# A nanobody on the helical face of a PB1 domain-containing protein

The surface covered by this nanobody is largely helical, mixing exposed nonpolar side chains with acidic ones. It belongs to a PB1 domain-containing protein from Physalacriaceae, and the sequence shown may be only one domain. All structures and binding outcomes here come from computation, not from experiment.

Target sequence: MSTDTDTTATSTSTTDAPKPKYIIAFKGVKRVFLQWPDVADYDALFITLNQHFPEIKPEYKDSYAIQTNDLDICGGIYVDIPRELWGNMGAQISRIRIMDKRESFFVVVLLGLKFYQILMNIEY

Starting nanobody: QVQLVESGGGLVQAGGSLRLSCAASGSITEIVGMGWYRQAPGKQRELVAAIYHSGLTNYADSVKGRFTISRDNAKNTVYLQMNSLKPGDTAVYYCNLKDLRGGIRAEYWGQGTQVTVSS

Here is the predicted structure of the unmutated complex.
Amino acid sequence: MSTDTDTTATSTSTTDAPKPKYIIAFKGVKRVFLQWPDVADYDALFITLNQHFPEIKPEYKDSYAIQTNDLDICGGIYVDIPRELWGNMGAQISRIRIMDKRESFFVVVLLGLKFYQILMNIEY
Amino acid sequence: QVQLVESGGGLVQAGGSLRLSCAASGSITEIVGMGWYRQAPGKQRELVAAIYHSGLTNYADSVKGRFTISRDNAKNTVYLQMNSLKPGDTAVYYCNLKDLRGGIRAEYWGQGTQVTVSS
């Protein structure tokens, strides 16, 4: 009948723990929800990612960059999150991209070649 | 204000077993990981085993198959069962706890417990 019982209990709580937080992780087209407490440790992040993205092997975690664009200072551009900042920055964002560093290099090289081709008008 | 109380260290013959315990107390918000690191004289501290919030585990290659980490969430306690001990396992073993405090990861260390494996 009455819904005011929630309001009467608020002053007696010693803590109101934050609600669980989720992060969307994606690589290519695949996206998954991760629970922040499950992945707040950087090693736990990669062990968890391997469960959803089998190609991401935890022993080769240095081959991947974890990136976000979810802060205003990013200006919509995906920026690397260094390992030492993960515990703090992950708490403040809701979205990460997993990027293979070798794929990032390959994409930059291909875009450079495409730009050169357009600039020199040699597609024929 | 988190305190870690380690127990179970000692002297043991090669091939023997020990079980370490680490109980966490104090102002714990949400444990994201607990585990054990070790440091031998003149060497860097290294991970031995960890258990994470999800229940997933991580082991150093040198201890896989010999050591088992487990936890009791009701007691905020982690255990390390160490079997088939070798002289190379001789070190001070430190309990580590990683906690979310206000959404920011905090890290705590125990005082260490000596494990000595005689040949």

Numbering runs sequentially along each chain and follows no antibody scheme. At the outset, the nanobody's CDR1 rests on target P37 and A40, and CDR2 stretches from target P37 and D38 to I47 and Q51. In CDR3, K98 forms a salt bridge with target D41, and L100 lies against target W36 and P37. Each mutant is compared with the parent sequence, meaning the best design so far.

## CDR1 and CDR3 at target P37 and N88

The first mutant combines E to V at position 30 with I to L at position 104, and is computed to be favorable. V30 keeps the contact with target P37, while L104 settles against target N88, which isoleucine only grazed. Binder V32 trades target P37 for D41, and binder R105 gains a hydrogen bond to the backbone of target A40. Leucine's branching may fit better, and losing a negative charge may suit this acidic face. Both substitutions enter the parent sequence.

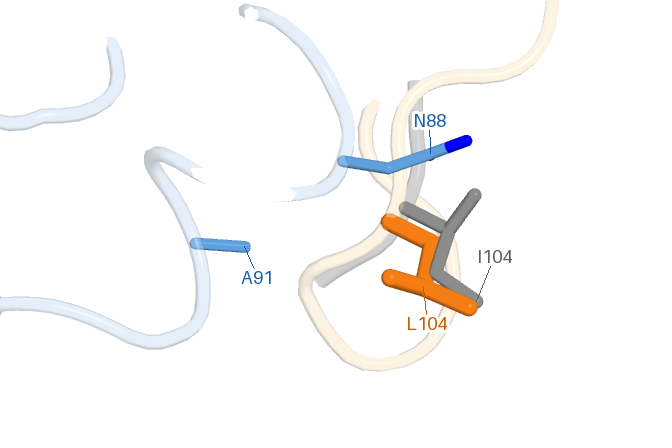
I to L at position 104 near target N88 and A91, with the old side chain gray, the new one orange and target residues blue. Throughout, dashed lines are the polar contacts of just the one model drawn; some don't hold up in repeat predictions, and the text doesn't count them.

## CDR2 along the target helix

Y to R at position 52, with L to Q at position 56, is computed to be strongly unfavorable. In the parent sequence, Y52 covers target D41 and A44, and L56 covers target I47 and Q51. The mutant has no reliable pose, so its contacts are unknown, but flexible polar side chains plausibly make poor replacements for this packing.

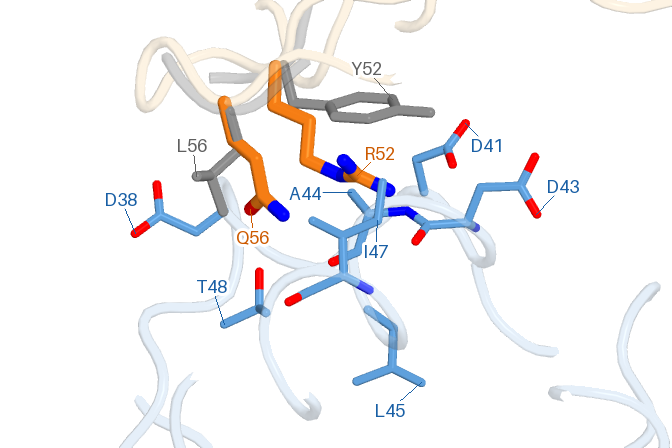
Y to R at position 52 and L to Q at position 56, overlaid on the earlier pose near target D41, A44 and I47.

Pairing Y to R at position 52 with L to G at position 56 is also computed to be strongly unfavorable. Again no dependable complex emerges. Arginine might seem a natural partner for target D41, but it lacks tyrosine's ring, and glycine offers target I47 no side chain at all.

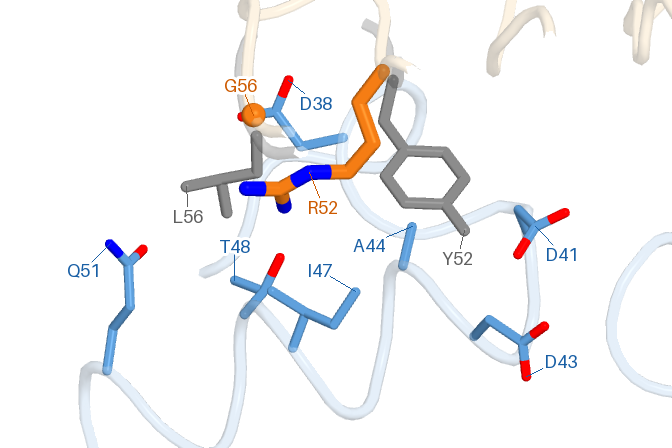
Y to R at position 52 and L to G at position 56, overlaid on the earlier pose near target D41, I47 and Q51.

The next mutant, L to A at position 56 with G to S at position 103, is computed to be unfavorable. A56 only brushes target I47 and no longer reaches Q51. In CDR3, glycine lay lightly against target W36 and A91, and serine retains just the faint contact with A91. Lost leucine packing is a likely cause, though not an isolated one.

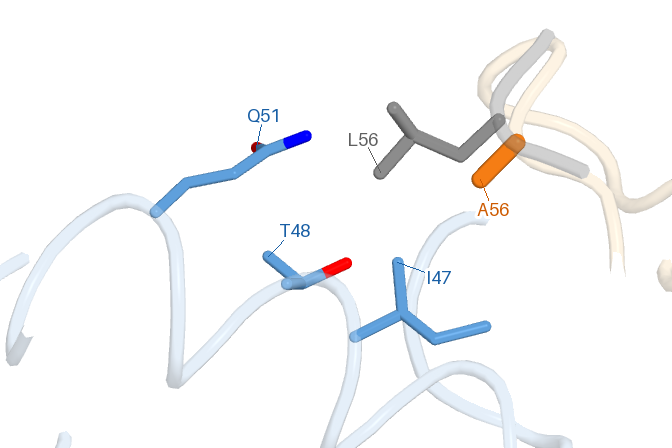
L to A at position 56 beside target I47, T48 and Q51.

V to S at position 30 and L to I at position 56 are together computed to be unfavorable. Serine loosens the contact with target P37, and binder V32 loses target D41. I56 packs against target A44 and I47 in place of I47 and Q51, suggesting that shape matters here as well as hydrophobicity. The parent sequence keeps V30 and L56.

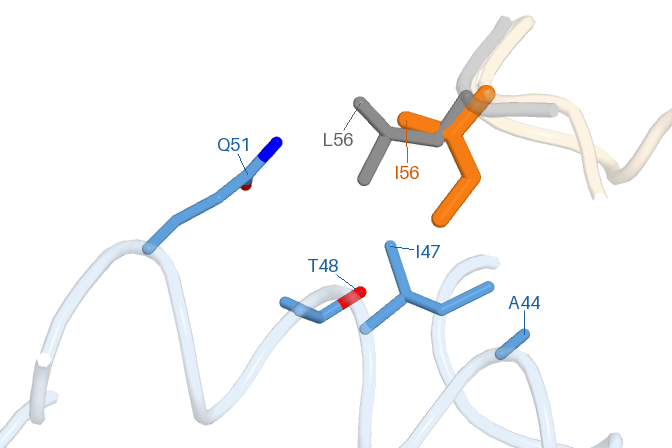
L to I at position 56 beside target A44, I47 and Q51.

## CDR3 and CDR1 around target W36

A mutant with G to N at position 103 and R to P at position 105 is computed to be favorable. Where glycine made only glancing contact, N103 packs against target K21 and W36, and its backbone hydrogen-bonds to W36. P105 gives up arginine's hydrogen bond to target A40 but keeps G87 and adds W36. Binder L104 now also reaches target A91. Proline may stiffen the loop in a useful shape, and both substitutions are carried forward.

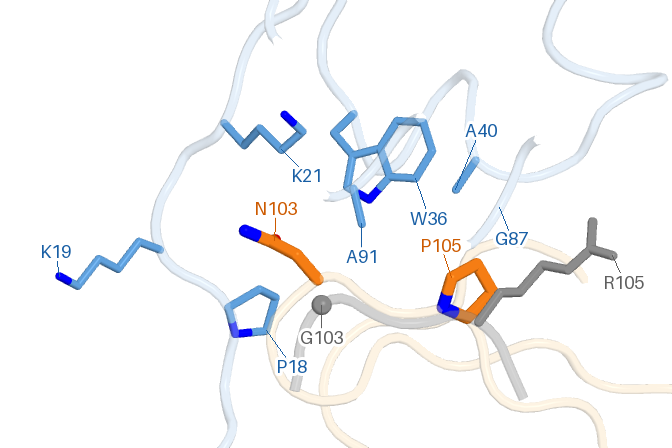
G to N at position 103 and R to P at position 105 near target K21, W36 and G87.

V to Y at position 32, together with N to Y at position 103, is computed to be favorable. Y32 adds target P37 to valine's contacts with A40 and D41. Y103 preserves asparagine's contacts, extends to target P18, K19 and A91, and hydrogen-bonds to the K19 backbone. Binder L100 loses target W36, but the broad rings probably bury enough surface to compensate. Both tyrosines join the parent sequence.

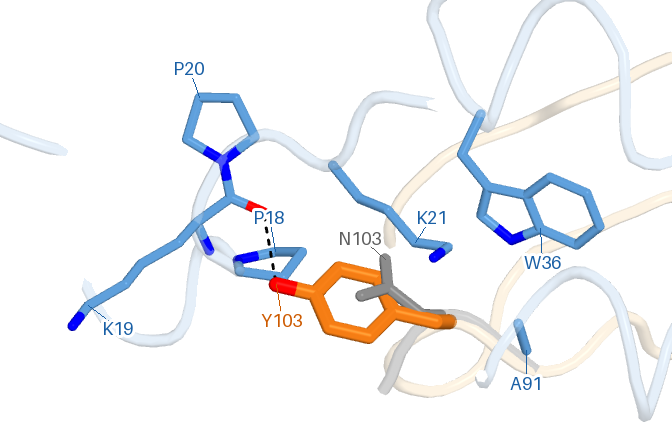
N to Y at position 103 among target P18, K19, K21, W36 and A91.

For Y to A at position 32 with P to F at position 105, the result is computed to be unfavorable. Alanine loses target D41 and scarcely meets P37 and A40. F105 adds target A40 and N88 to proline's contact with G87, including a backbone hydrogen bond to N88. However, the pose shifts, and binder Y103 loses target P18, K19 and K21. The local gains apparently cannot offset these losses.

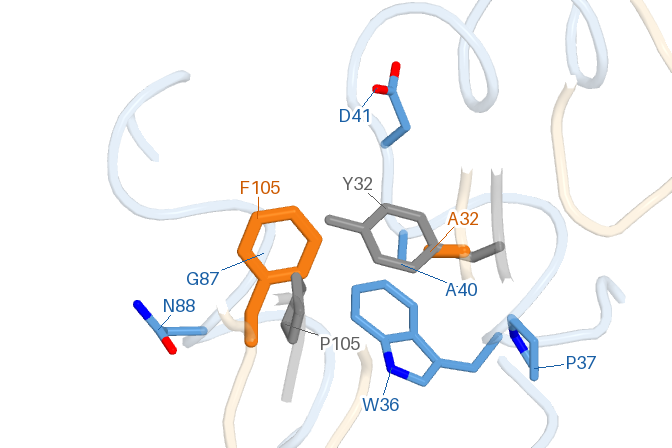
Y to A at position 32 and P to F at position 105 near target P37, A40, D41 and N88.

## The helical face and the adjoining target loop

Y to I at position 52 with Y to F at position 103 is computed to be strongly unfavorable. No trustworthy pose is found. Isoleucine removes the ring over target D41 and A44, while phenylalanine lacks the hydroxyl that presumably bonds to the backbone of target K19. The pair cannot show what that hydroxyl alone is worth.

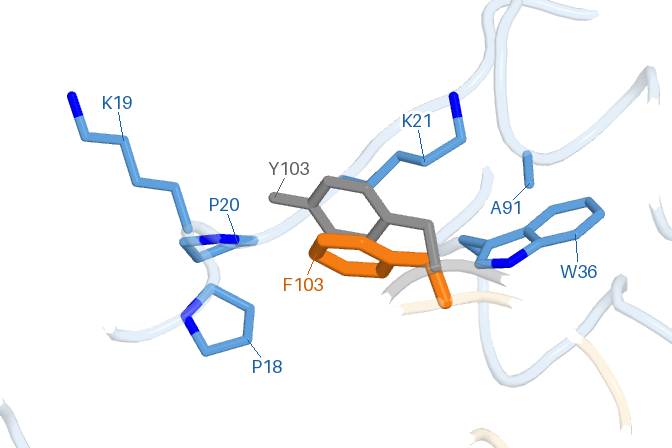
Y to F at position 103 beside target K19, K21 and W36.

Combining L to Y at position 100 with Y to M at position 103 is computed to be highly unfavorable. The pose shifts, with Y100 lying on target W36 and A91, whereas leucine lay on P37. M103 retains only a faint contact with target A91 and neither of tyrosine's hydrogen bonds. Binder K98 and L104 also lose packing. A ring at position 100 seems not to replace one at 103.

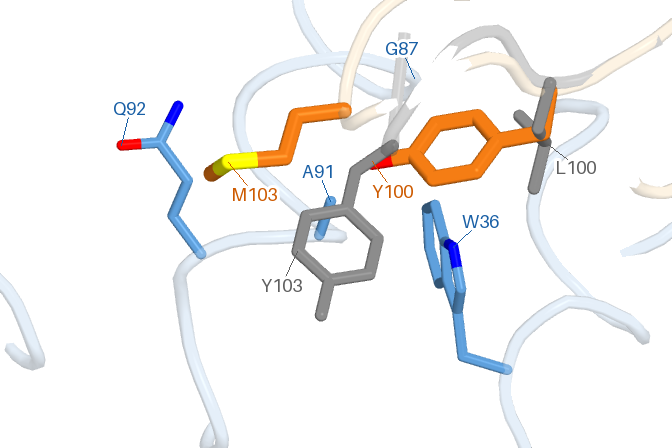
L to Y at position 100 and Y to M at position 103 near target W36 and A91, with the old binder overlaid on the new pose.

The mutant carrying Y to V at position 52 and Y to K at position 103 is computed to be strongly unfavorable. Its placement is uncertain. Valine is probably too short to span target D41 and A44, and lysine would bring positive charge toward target K19 and K21.

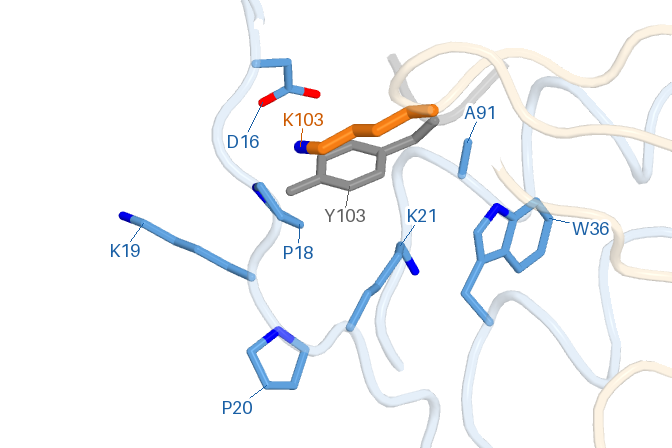
Y to K at position 103 beside target K19, K21 and W36.

L to R at position 56 and L to D at position 104 make a pair that is computed to be strongly unfavorable. No reliable pose results. Charges replace the leucines that covered target I47 and Q51 at one site and N88 and A91 at the other, and burying them would likely be costly.

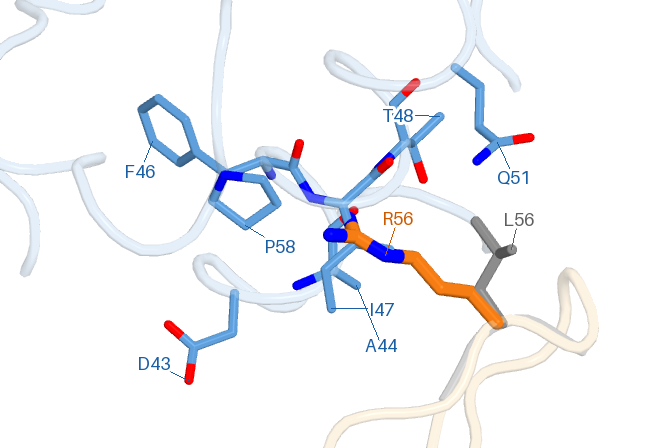
L to R at position 56, overlaid on the earlier pose near target I47, T48 and Q51.

## Around target D38 and D41

Y to G at position 32 with S to Y at position 54 is computed to be highly unfavorable. The complex cannot be modelled with confidence. Glycine strips away the ring covering target P37, A40 and D41. Tyrosine may also crowd target D38, against which the small serine packs and makes a backbone hydrogen bond.

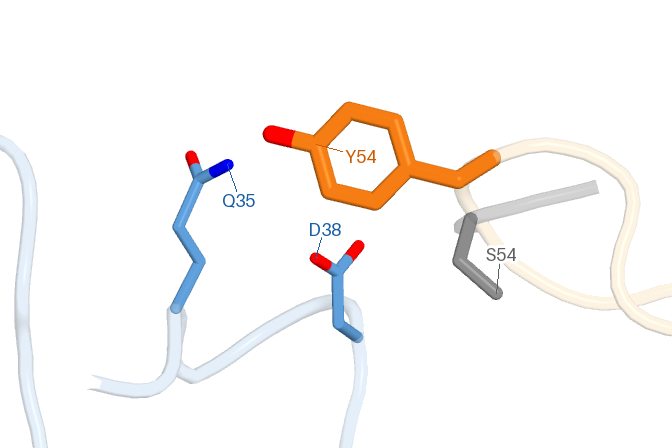
S to Y at position 54, overlaid on the earlier pose near target Q35 and D38.

Together, Y to H at position 32 and K to N at position 98 are computed to be strongly unfavorable. H32 touches the same target residues as tyrosine, but N98 makes no lasting contact. Shorter and uncharged, it cannot reproduce lysine's salt bridge with target D41. That loss is the likelier explanation, although histidine may contribute.

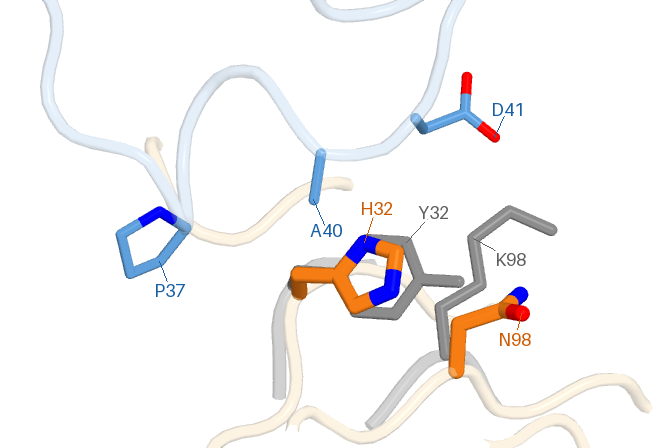
Y to H at position 32 and K to N at position 98 near target P37, A40 and D41.

## CDR2 and CDR3 together

Y to H at position 52, with Y to P at position 103, is computed to be strongly unfavorable. The pose is again unresolved. Histidine offers target D41 and A44 a smaller, more polar ring. Proline cannot match tyrosine's reach toward target K19, and it constrains the backbone that bonds to target W36.

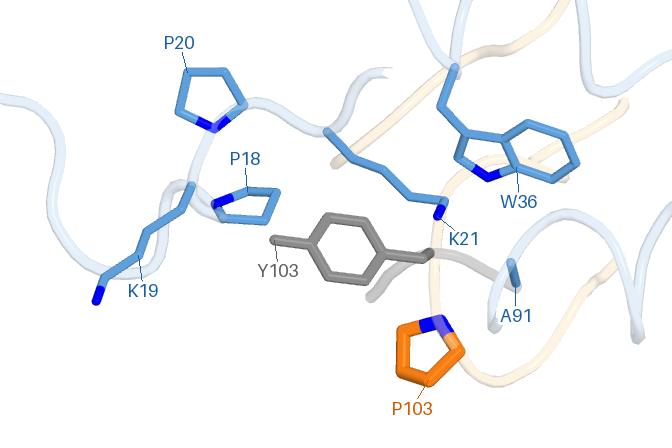
Y to P at position 103, overlaid on the earlier pose near target K19, K21 and W36.

L to R at position 56 plus Y to G at position 103 is likewise computed to be strongly unfavorable. With no credible pose, the reasons remain inferences: arginine puts a charge beside target I47, and glycine vacates the space between target P18, K21 and W36.

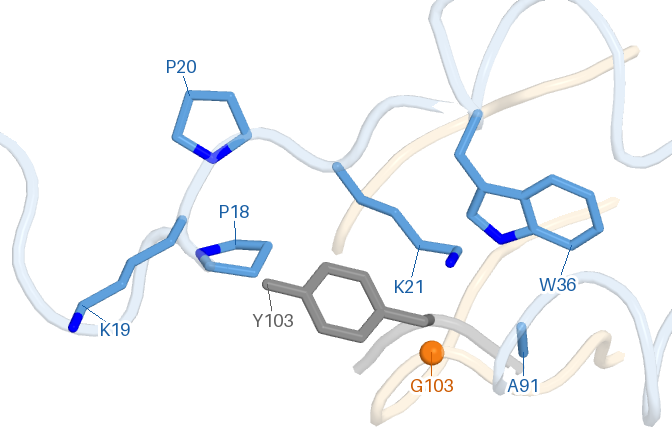
Y to G at position 103, overlaid on the earlier pose near target P18, K21 and W36.

## The assembled interface

The best design is the parent sequence that acquired the two tyrosines. It differs from the start at V30, Y32, Y103, L104 and P105, and is computed to be far more favorable, with a confidently modelled interface.

Final nanobody: QVQLVESGGGLVQAGGSLRLSCAASGSITVIYGMGWYRQAPGKQRELVAAIYHSGLTNYADSVKGRFTISRDNAKNTVYLQMNSLKPGDTAVYYCNLKDLRGYLPAEYWGQGTQVTVSS

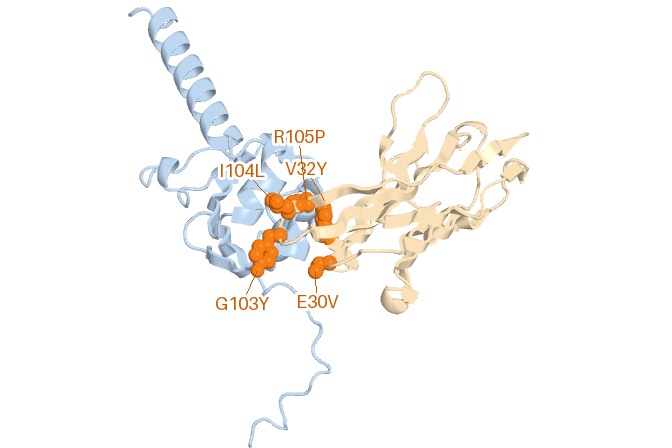
The whole final complex, with the target pale blue, the binder pale orange and side chains that differ from the start as orange spheres.

## What this target wants from a binder

Because the substitutions come in pairs, preferences at single positions are inferred. The predictions favor tyrosine at binder position 32 over target P37, A40 and D41, at 52 over D41 and A44, and at 103 between W36 and the loop from P18 to K21. They favor K98 as the charged partner of target D41, and a small residue such as S54 beside target D38.

Nonpolar side chains complete the predicted fit: V30 on target P18 and P37, L56 on I47 and Q51, L100 on P37, L104 on N88 and A91, and P105 on G87. The predictions argue against shrinking or replacing the tyrosines, shortening or charging the leucines at 56 and 104, removing the salt bridge, or adding bulk at 54, 100 or 105.